The target was the KANL3/Tex30 alpha/beta hydrolase-like domain-containing protein from bacteria.

Target sequence: MGKARKVRDEVLLALETPVLFVQGTRDRLCPLETLGEVRARMSAPNELFVVETGDHSLQVTKTHTKQTGVTQAESDAAVLAAIEAFLAQAAE

Starting nanobody, numbered sequentially along the chain: QVQLQESGGGLVQAGGSLRLSCAASGRTSSIGFMGWFRQAPGKEREFVATIDWSGGKAYYTDSVKGRFTISRDNAKNTVYLQMNSLKPDDTAVYYCAALPRYYFLSANPERYAYWGQGTQVTVSS

This is the structural model for those sequences.
């Protein structure tokens, strides 16, 4: 477990616009559990999309690819699809 | 809450086929992926196959590719695992599991929120 950095709660809690979080499970800067606590306190609508084994750059591990058959390109495409769906919902 | 119920396990000779079913009920809109893990005696639970609940794209672990096919029946909230060319090494308890919508895909059983009770598959040589 590498060094964990605290999420900047003040900025997130002050947001008023909808937010989509795209988070890798190997991102040591923002653990998922900590992010969940902040999201629950936010007044802004927010959604989460998680990339299993994704690091800070959302690169997945070779072990994950071997275990599931997913490619990095497919993982990236899923992230883009999540962003597109989020933007479509936010456009009233 | 989502409830999962497996069926279709049993005893089969090597080279044979079985079809497993898993019916989901409850708040199925919270599911992102639904699929199968298996656990052989003395081993950890391992990922087998999963299918995107909405889009139908399927993913498989290497050892079952070309032999197993996962599919979904949208009308019945059910996924199926067609297991062909079965080998003794496929002997295990097979568990249906569902992954929440906010995960893309995971082979880590700890990410799965919902589990069936398991169905035994035994492949004799």
């Amino acid at each position: 477990m590498g060094k964990a950095r605290k999420v900047r709660d003040e900025v997130l809690l002050a947001l008023e616009t909808p937010v989509l979080f795209v988070q890798g499970t190997r991102d040591r800067l923002c653990p998922l559990e900590t992010l969940g606590e902040v999201r629950a306190r936010m007044s802004a609508p927010n959604e989460l999309f998680v990339v299993e084994t994704g690091d800070h750059s959302l690169q997945v591990t070779k072990t994950h690819t071997k275990q599931t058959g997913v490619t990095q390109a497919e993982s990236d495409a899923a992230v883009l699809a999540a962003i597109e769906a989020f933007l479509a919902q936010a456009a009233e | 809450q989502v409830q999962l119920q497996e069926s279709g396990g049993g005893l089969v000779q090597a080279g044979g086929s079985l079809r497993l079913s898993c019916a989901a009920s409850g708040r199925t809109s919270s599911i992102g992926f639904m699929g199968w893990f298996r656990q052989a005696p003395g081993k950890e639970r391992e990922f087998v196959a999963t299918i995107d609940w909405s889009g139908g794209k399927a993913y498989y672990t290497d050892s079952v590719k070309g032999r197993f096919t996962i599919s979904r029946d949208n009308a019945k909230n059910t996924v199926y695992l067609q297991m062909n060319s079965l080998k003794p090494d496929d002997t295990a308890v097979y568990y249906c599991a569902a992954l929440p919508r906010y995960y893309f895909l995971s082979a880590n059983p700890e990410r799965y929120a919902y589990w069936g009770q398991g169905t035994q598959v035994t492949v004799s040589s």

None of these binders was made or assayed, so every structure and outcome is computed rather than measured.

The first variant, Y103W + F104T in the binder's CDR3, was predicted to bind more tightly and became the running best. F104 had packed against target F49, V70, E74, S75 and A78. The smaller threonine lay against F49 and V51, kept the backbone hydrogen bond to V50 in the same target strand, and added a hydrogen bond to the backbone of E52. W103 retained tyrosine's contact with target V50 and also reached T25. Nearby, binder Y102 exchanged target L48 for F49, and binder L105 gained a backbone hydrogen bond to target H64. A closer fit along the strand may explain the gain, but neither mutation could be credited alone.

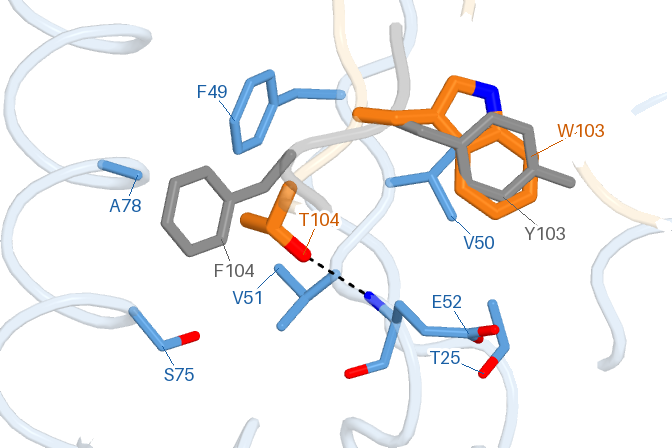
Y103W + F104T near target T25, F49, V50, V51 and E52, with old side chains in gray, new ones in orange and target residues in blue. Here and below, any dashes link polar atoms that lie close in one sampled model; the text follows the consensus of the predictions, so the two can differ.

K57R + Y59D, in CDR2, was predicted to diminish binding sharply, and the variant had no reliable docked position. Binder K57 had formed a salt bridge with target E74, while Y59 had rested on target V70. Arginine preserves the positive charge, but aspartate replaces an aromatic ring with a negative charge, plausibly a poor match for a valine surface near a glutamate.

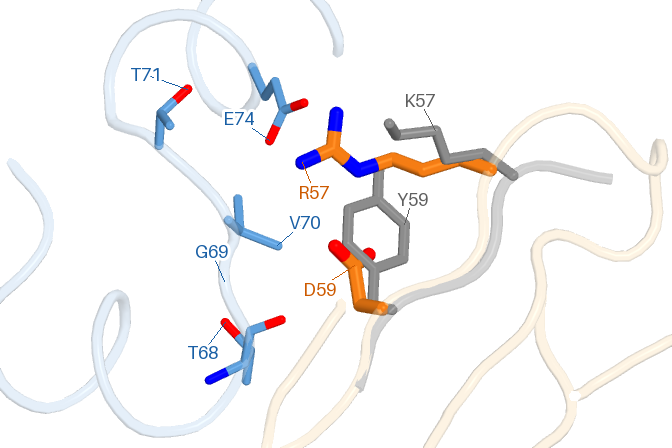
K57R + Y59D laid onto the earlier design's pose, near target T68, V70 and E74.

With G55T + T104W + A107V, the modelled interaction became much weaker, and no convincing complex emerged. Binder G55 had made no consistent target contact, and A107 had touched target Q67. T104 had been hydrogen-bonded along the target strand, so exchanging it for a bulky indole was a likely cause, although the other mutations could have contributed.

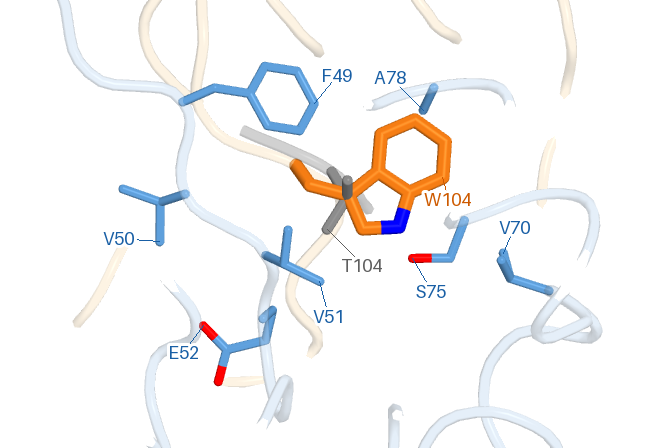
T104W beside target F49, V50, V51, E52 and V70.

K57L + Y102N was also predicted to be very harmful, leaving the binding geometry uncertain. Leucine cannot form the salt bridge that binder K57 made with target E74. Asparagine could in principle keep the backbone bond from position 102 to target V50, but is a poor substitute for a ring against F49. Either loss might have been responsible.

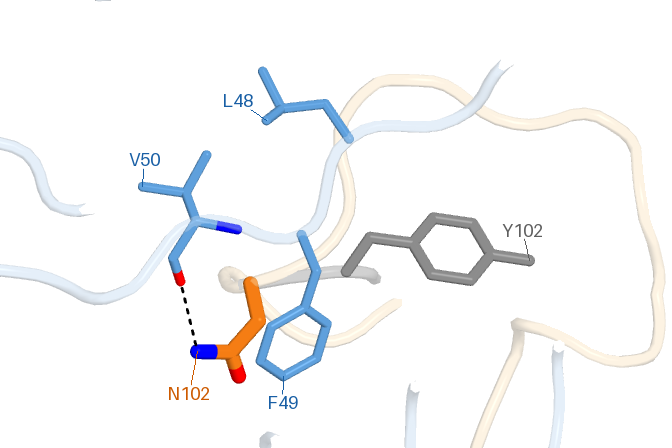
Y102N beside target L48, F49 and V50.

T104I alone was predicted to bind far more weakly, with no dependable placement on the target. Isoleucine branches at the beta carbon as threonine does, but is larger and has no hydroxyl. The result suggested that the small size of binder T104, its hydrogen bond to the target E52 backbone, or both mattered more than added hydrophobic surface.

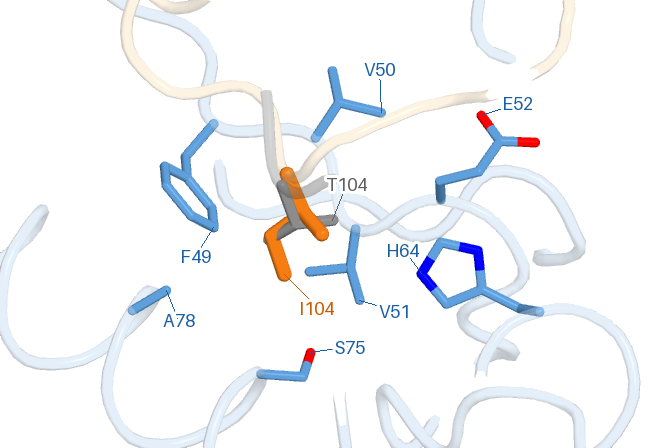
T104I near target F49, V50, V51 and E52.

The CDR3 mutation Y102I was predicted to boost binding and was carried into the running best. Isoleucine preserved the backbone hydrogen bond to target V50 but gave up the ring's packing on F49, and binder L105 lost contact with target V70. These losses did not explain the gain. One possibility is that isoleucine, which favors extended backbone conformations, helped the loop pair with the target strand.

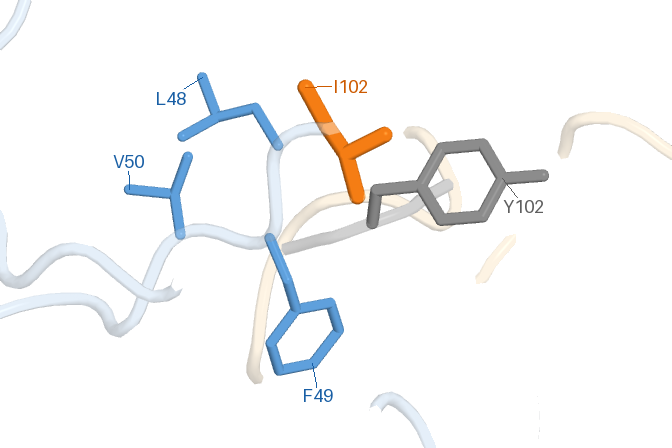
Y102I beside target L48, F49 and V50.

T104W, now on its own, made the modelled interaction much weaker, and the complex could not be placed with confidence. This mutation was therefore sufficient for a large predicted loss. Tryptophan probably could not reproduce threonine's fit against target F49 and V51 or its bond to the E52 backbone.

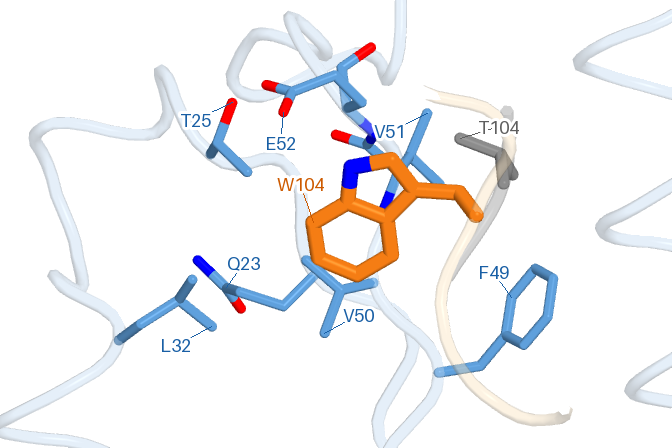
T104W laid onto the earlier design's pose, near target T25, F49, V50, V51 and E52.

R101Y + W103Y + N108Y, all in CDR3, was predicted to diminish binding. Binder position 101 only grazed target F49 with either side chain. Y103 kept the contact with target V50 but lost tryptophan's reach to T25, while Y108 packed on target E52, which asparagine had scarcely touched. Removing a positive charge near an acidic target patch might also have been costly, but the effects could not be separated.

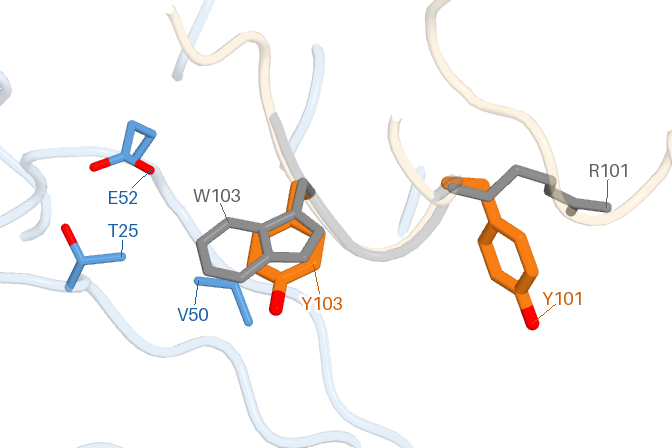
R101Y + W103Y, with target T25, V50 and E52.

P100S was predicted to be helpful, and the serine joined the running best. Neither residue at this CDR3 position made a lasting contact with the target, so the contacts offered no explanation. Releasing proline's backbone constraint may have let the following residues settle more easily against the strand.

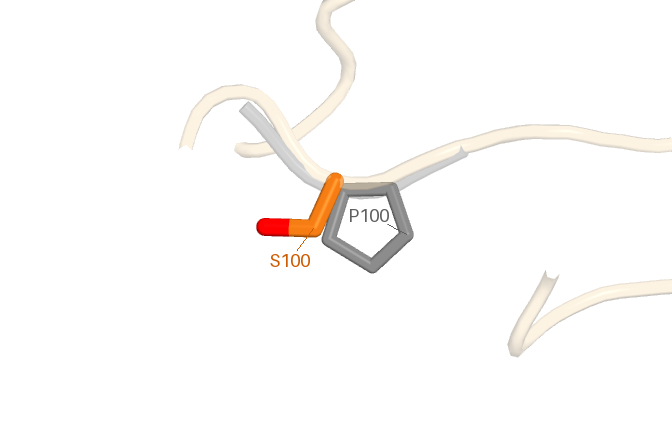
P100S in the binder, with no target residue close enough to be drawn.

The binder mutation D52Y, in CDR2, was predicted to be harmless but brought no clear benefit, and it was not kept. Aspartate had made no stable target contact, and tyrosine merely brushed target A78. The position appeared too peripheral for the added ring to matter.

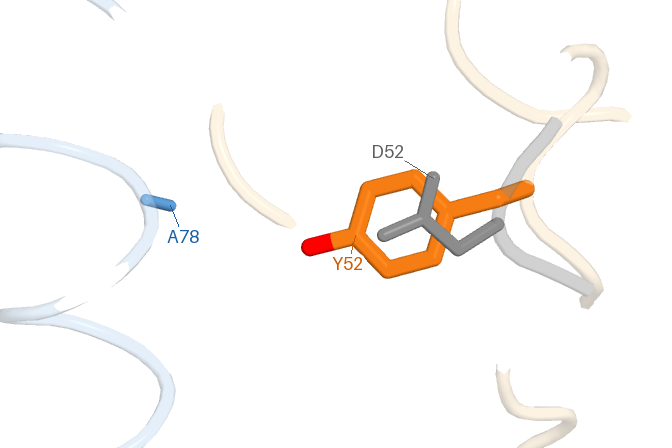
D52Y near target A78.

Y59V + W103Y + A107I strengthened the modelled interaction, and all three mutations entered the running best. Binder V59 packed on target T68, where tyrosine had rested on V70, and I107 offered a larger aliphatic side chain to target Q67. Position 103 returned to its starting tyrosine, keeping target V50 but relinquishing T25 and E52, which tryptophan had by then also reached. Binder L105 regained target V70 and lost its backbone bond to H64, and framework residue F47 lost contact with target T68. Better packing around the end of this target helix was a plausible reason for the gain. Because W103Y had now appeared in both a predicted loss and a predicted gain, its own effect remained unresolved.

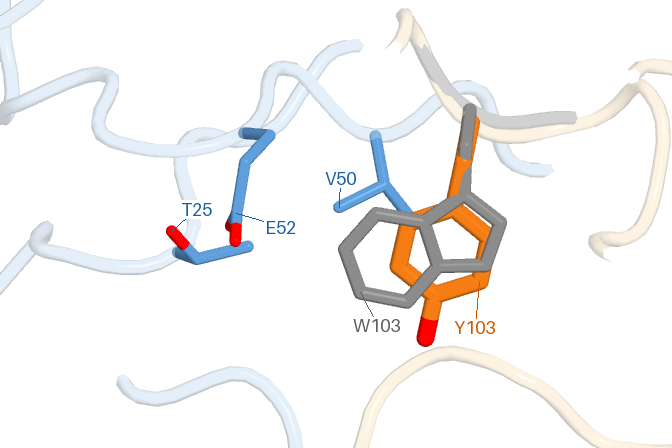
W103Y beside target T25, V50 and E52.

T104H + R111S was predicted to bind much more weakly. Binder H104 packed on target V70 and A78 instead of F49 and V51, and threonine's hydrogen bonds to the V50 and E52 backbones disappeared. S111 hydrogen-bonded to target E52 but replaced neither arginine's salt bridge there nor its packing on T25. The salt bridge from binder K57 to target E74 was lost too. Strand pairing and charge pairing had thus deteriorated together, which probably accounted for the size of the effect.

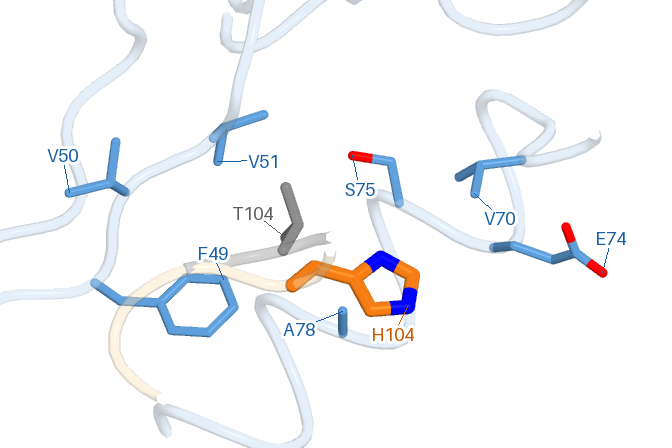
T104H near target F49, V50, V51, V70 and A78.

L105F, in CDR3, was predicted to be harmful. Phenylalanine touched target T68 and V70 just as leucine had, so the contacts alone did not show why. A rigid, flat ring may have fitted this junction of helix and loop less well than a branched aliphatic side chain.

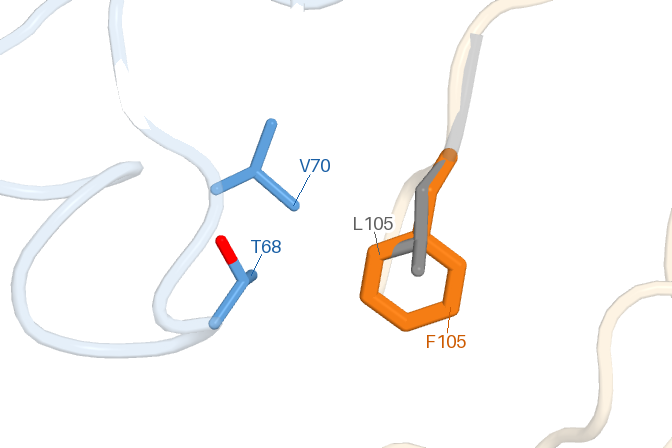
L105F beside target T68 and V70.

For V59Y + T104W + I107V, predicted binding fell steeply and no trustworthy pose was found. The variant altered the binder residues that had packed on target T68 and Q67, and again removed threonine from the strand. Since T104W alone had caused a large predicted loss, little could be learned about the other mutations.

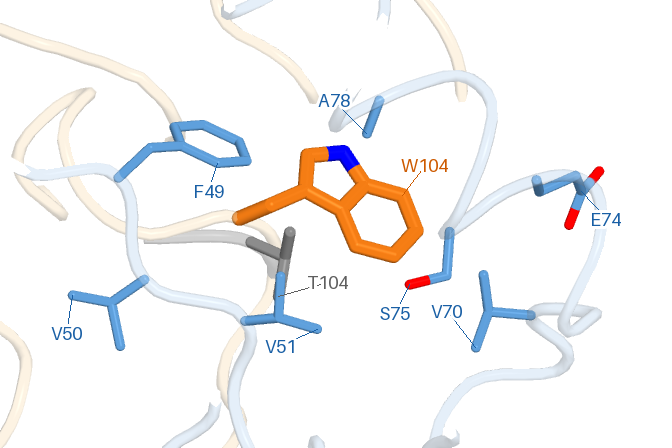
T104W near target F49, V50, V51, V70 and A78.

Y103F + T104I + L105H was predicted to be severely harmful, and its orientation on the target was unresolved. Phenylalanine could plausibly have kept tyrosine's packing on target V50, whereas histidine brought a polar ring to the site leucine had filled against target T68 and V70. The earlier result for T104I alone could already account for the outcome.

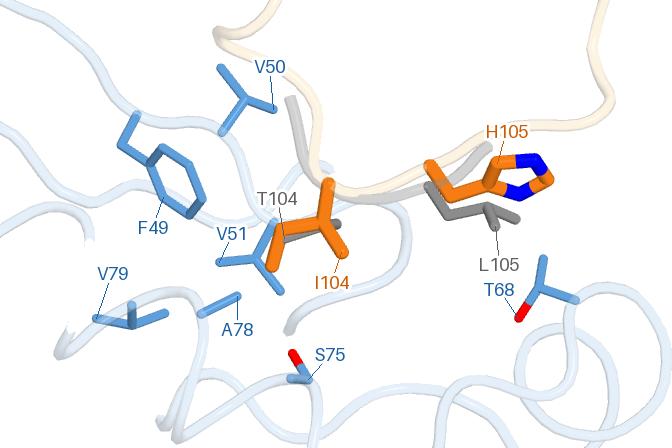
T104I + L105H near target F49, V50, V51 and T68.

L105N + R111K greatly weakened the modelled interaction and gave no well-defined complex. Asparagine is close to leucine in size, but its amide is ill suited to covering target V70 and the methyl group of T68. Lysine keeps the charge of binder R111 but lacks the broad guanidinium group of the residue that had paired with target E52 and packed on T25. Their separate contributions were unknown.

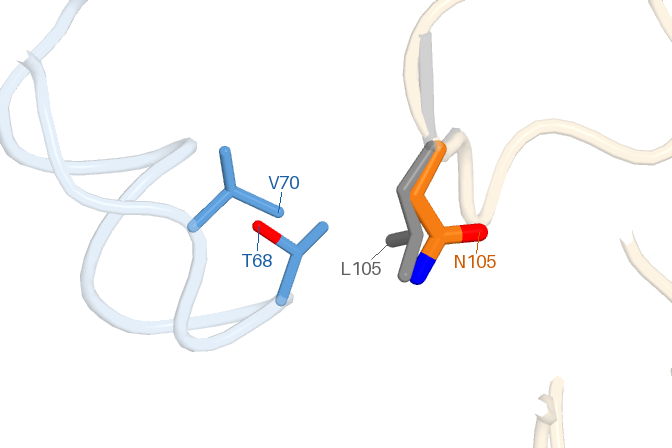
L105N beside target T68 and V70.

K57S + Y103R + T104Y was predicted to diminish binding greatly, again without a credible docked arrangement. Serine removed the binder's charged partner for target E74, arginine put a charge where tyrosine had covered target V50, and tyrosine displaced the small threonine at 104. The outcome matched the other replacements of T104, though any of these mutations could have played a part.

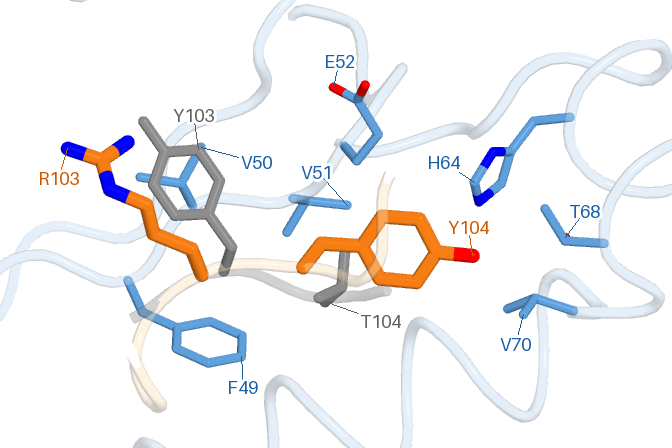
Y103R + T104Y laid onto the earlier design's pose, near target F49, V50, V51 and E52.

The best design overall was the variant produced by Y59V + W103Y + A107I, which differed from the starting nanobody by Y59V + P100S + Y102I + F104T + A107I. It was predicted to bind far more tightly than the start, with a confidently modelled interface.

Final sequence: QVQLQESGGGLVQAGGSLRLSCAASGRTSSIGFMGWFRQAPGKEREFVATIDWSGGKAVYTDSVKGRFTISRDNAKNTVYLQMNSLKPDDTAVYYCAALSRIYTLSINPERYAYWGQGTQVTVSS

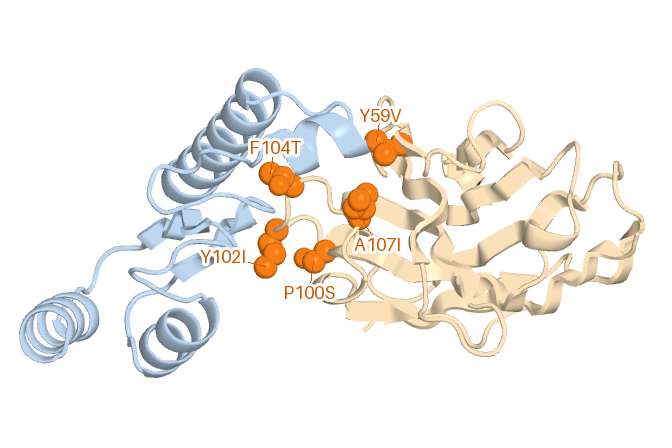
The final complex, with the target in pale blue, the binder in pale orange and side chains that differ from the start as orange spheres.

Against this target, the predictions favored a CDR3 lying along the strand from L48 to V51, with binder positions 102 and 104 making backbone hydrogen bonds to target V50. Threonine was preferred at 104, where it was small enough to sit against target F49 and V51 and could bond to the E52 backbone. Isoleucine was favored over tyrosine at 102 and packed on target L48 and V50 in the final model. Either tyrosine or tryptophan could cover target V50 from position 103, and serine was preferred to proline at 100, away from direct contact.

Beside the strand, the favored design used aliphatic side chains: binder L105 against target T68 and V70, V59 against T68, and I107 against Q67, although the last two were introduced only in combination. It also kept binder K57 paired with target E74, R111 paired with target E52, and S106 hydrogen-bonded to that same E52. The predictions argued most directly against isoleucine or tryptophan at 104 and phenylalanine at 105. Other large residues at 104, polar residues at 59, 102 or 105, and replacements of K57 or R111 also looked best avoided, with the caution that each was seen only alongside other mutations.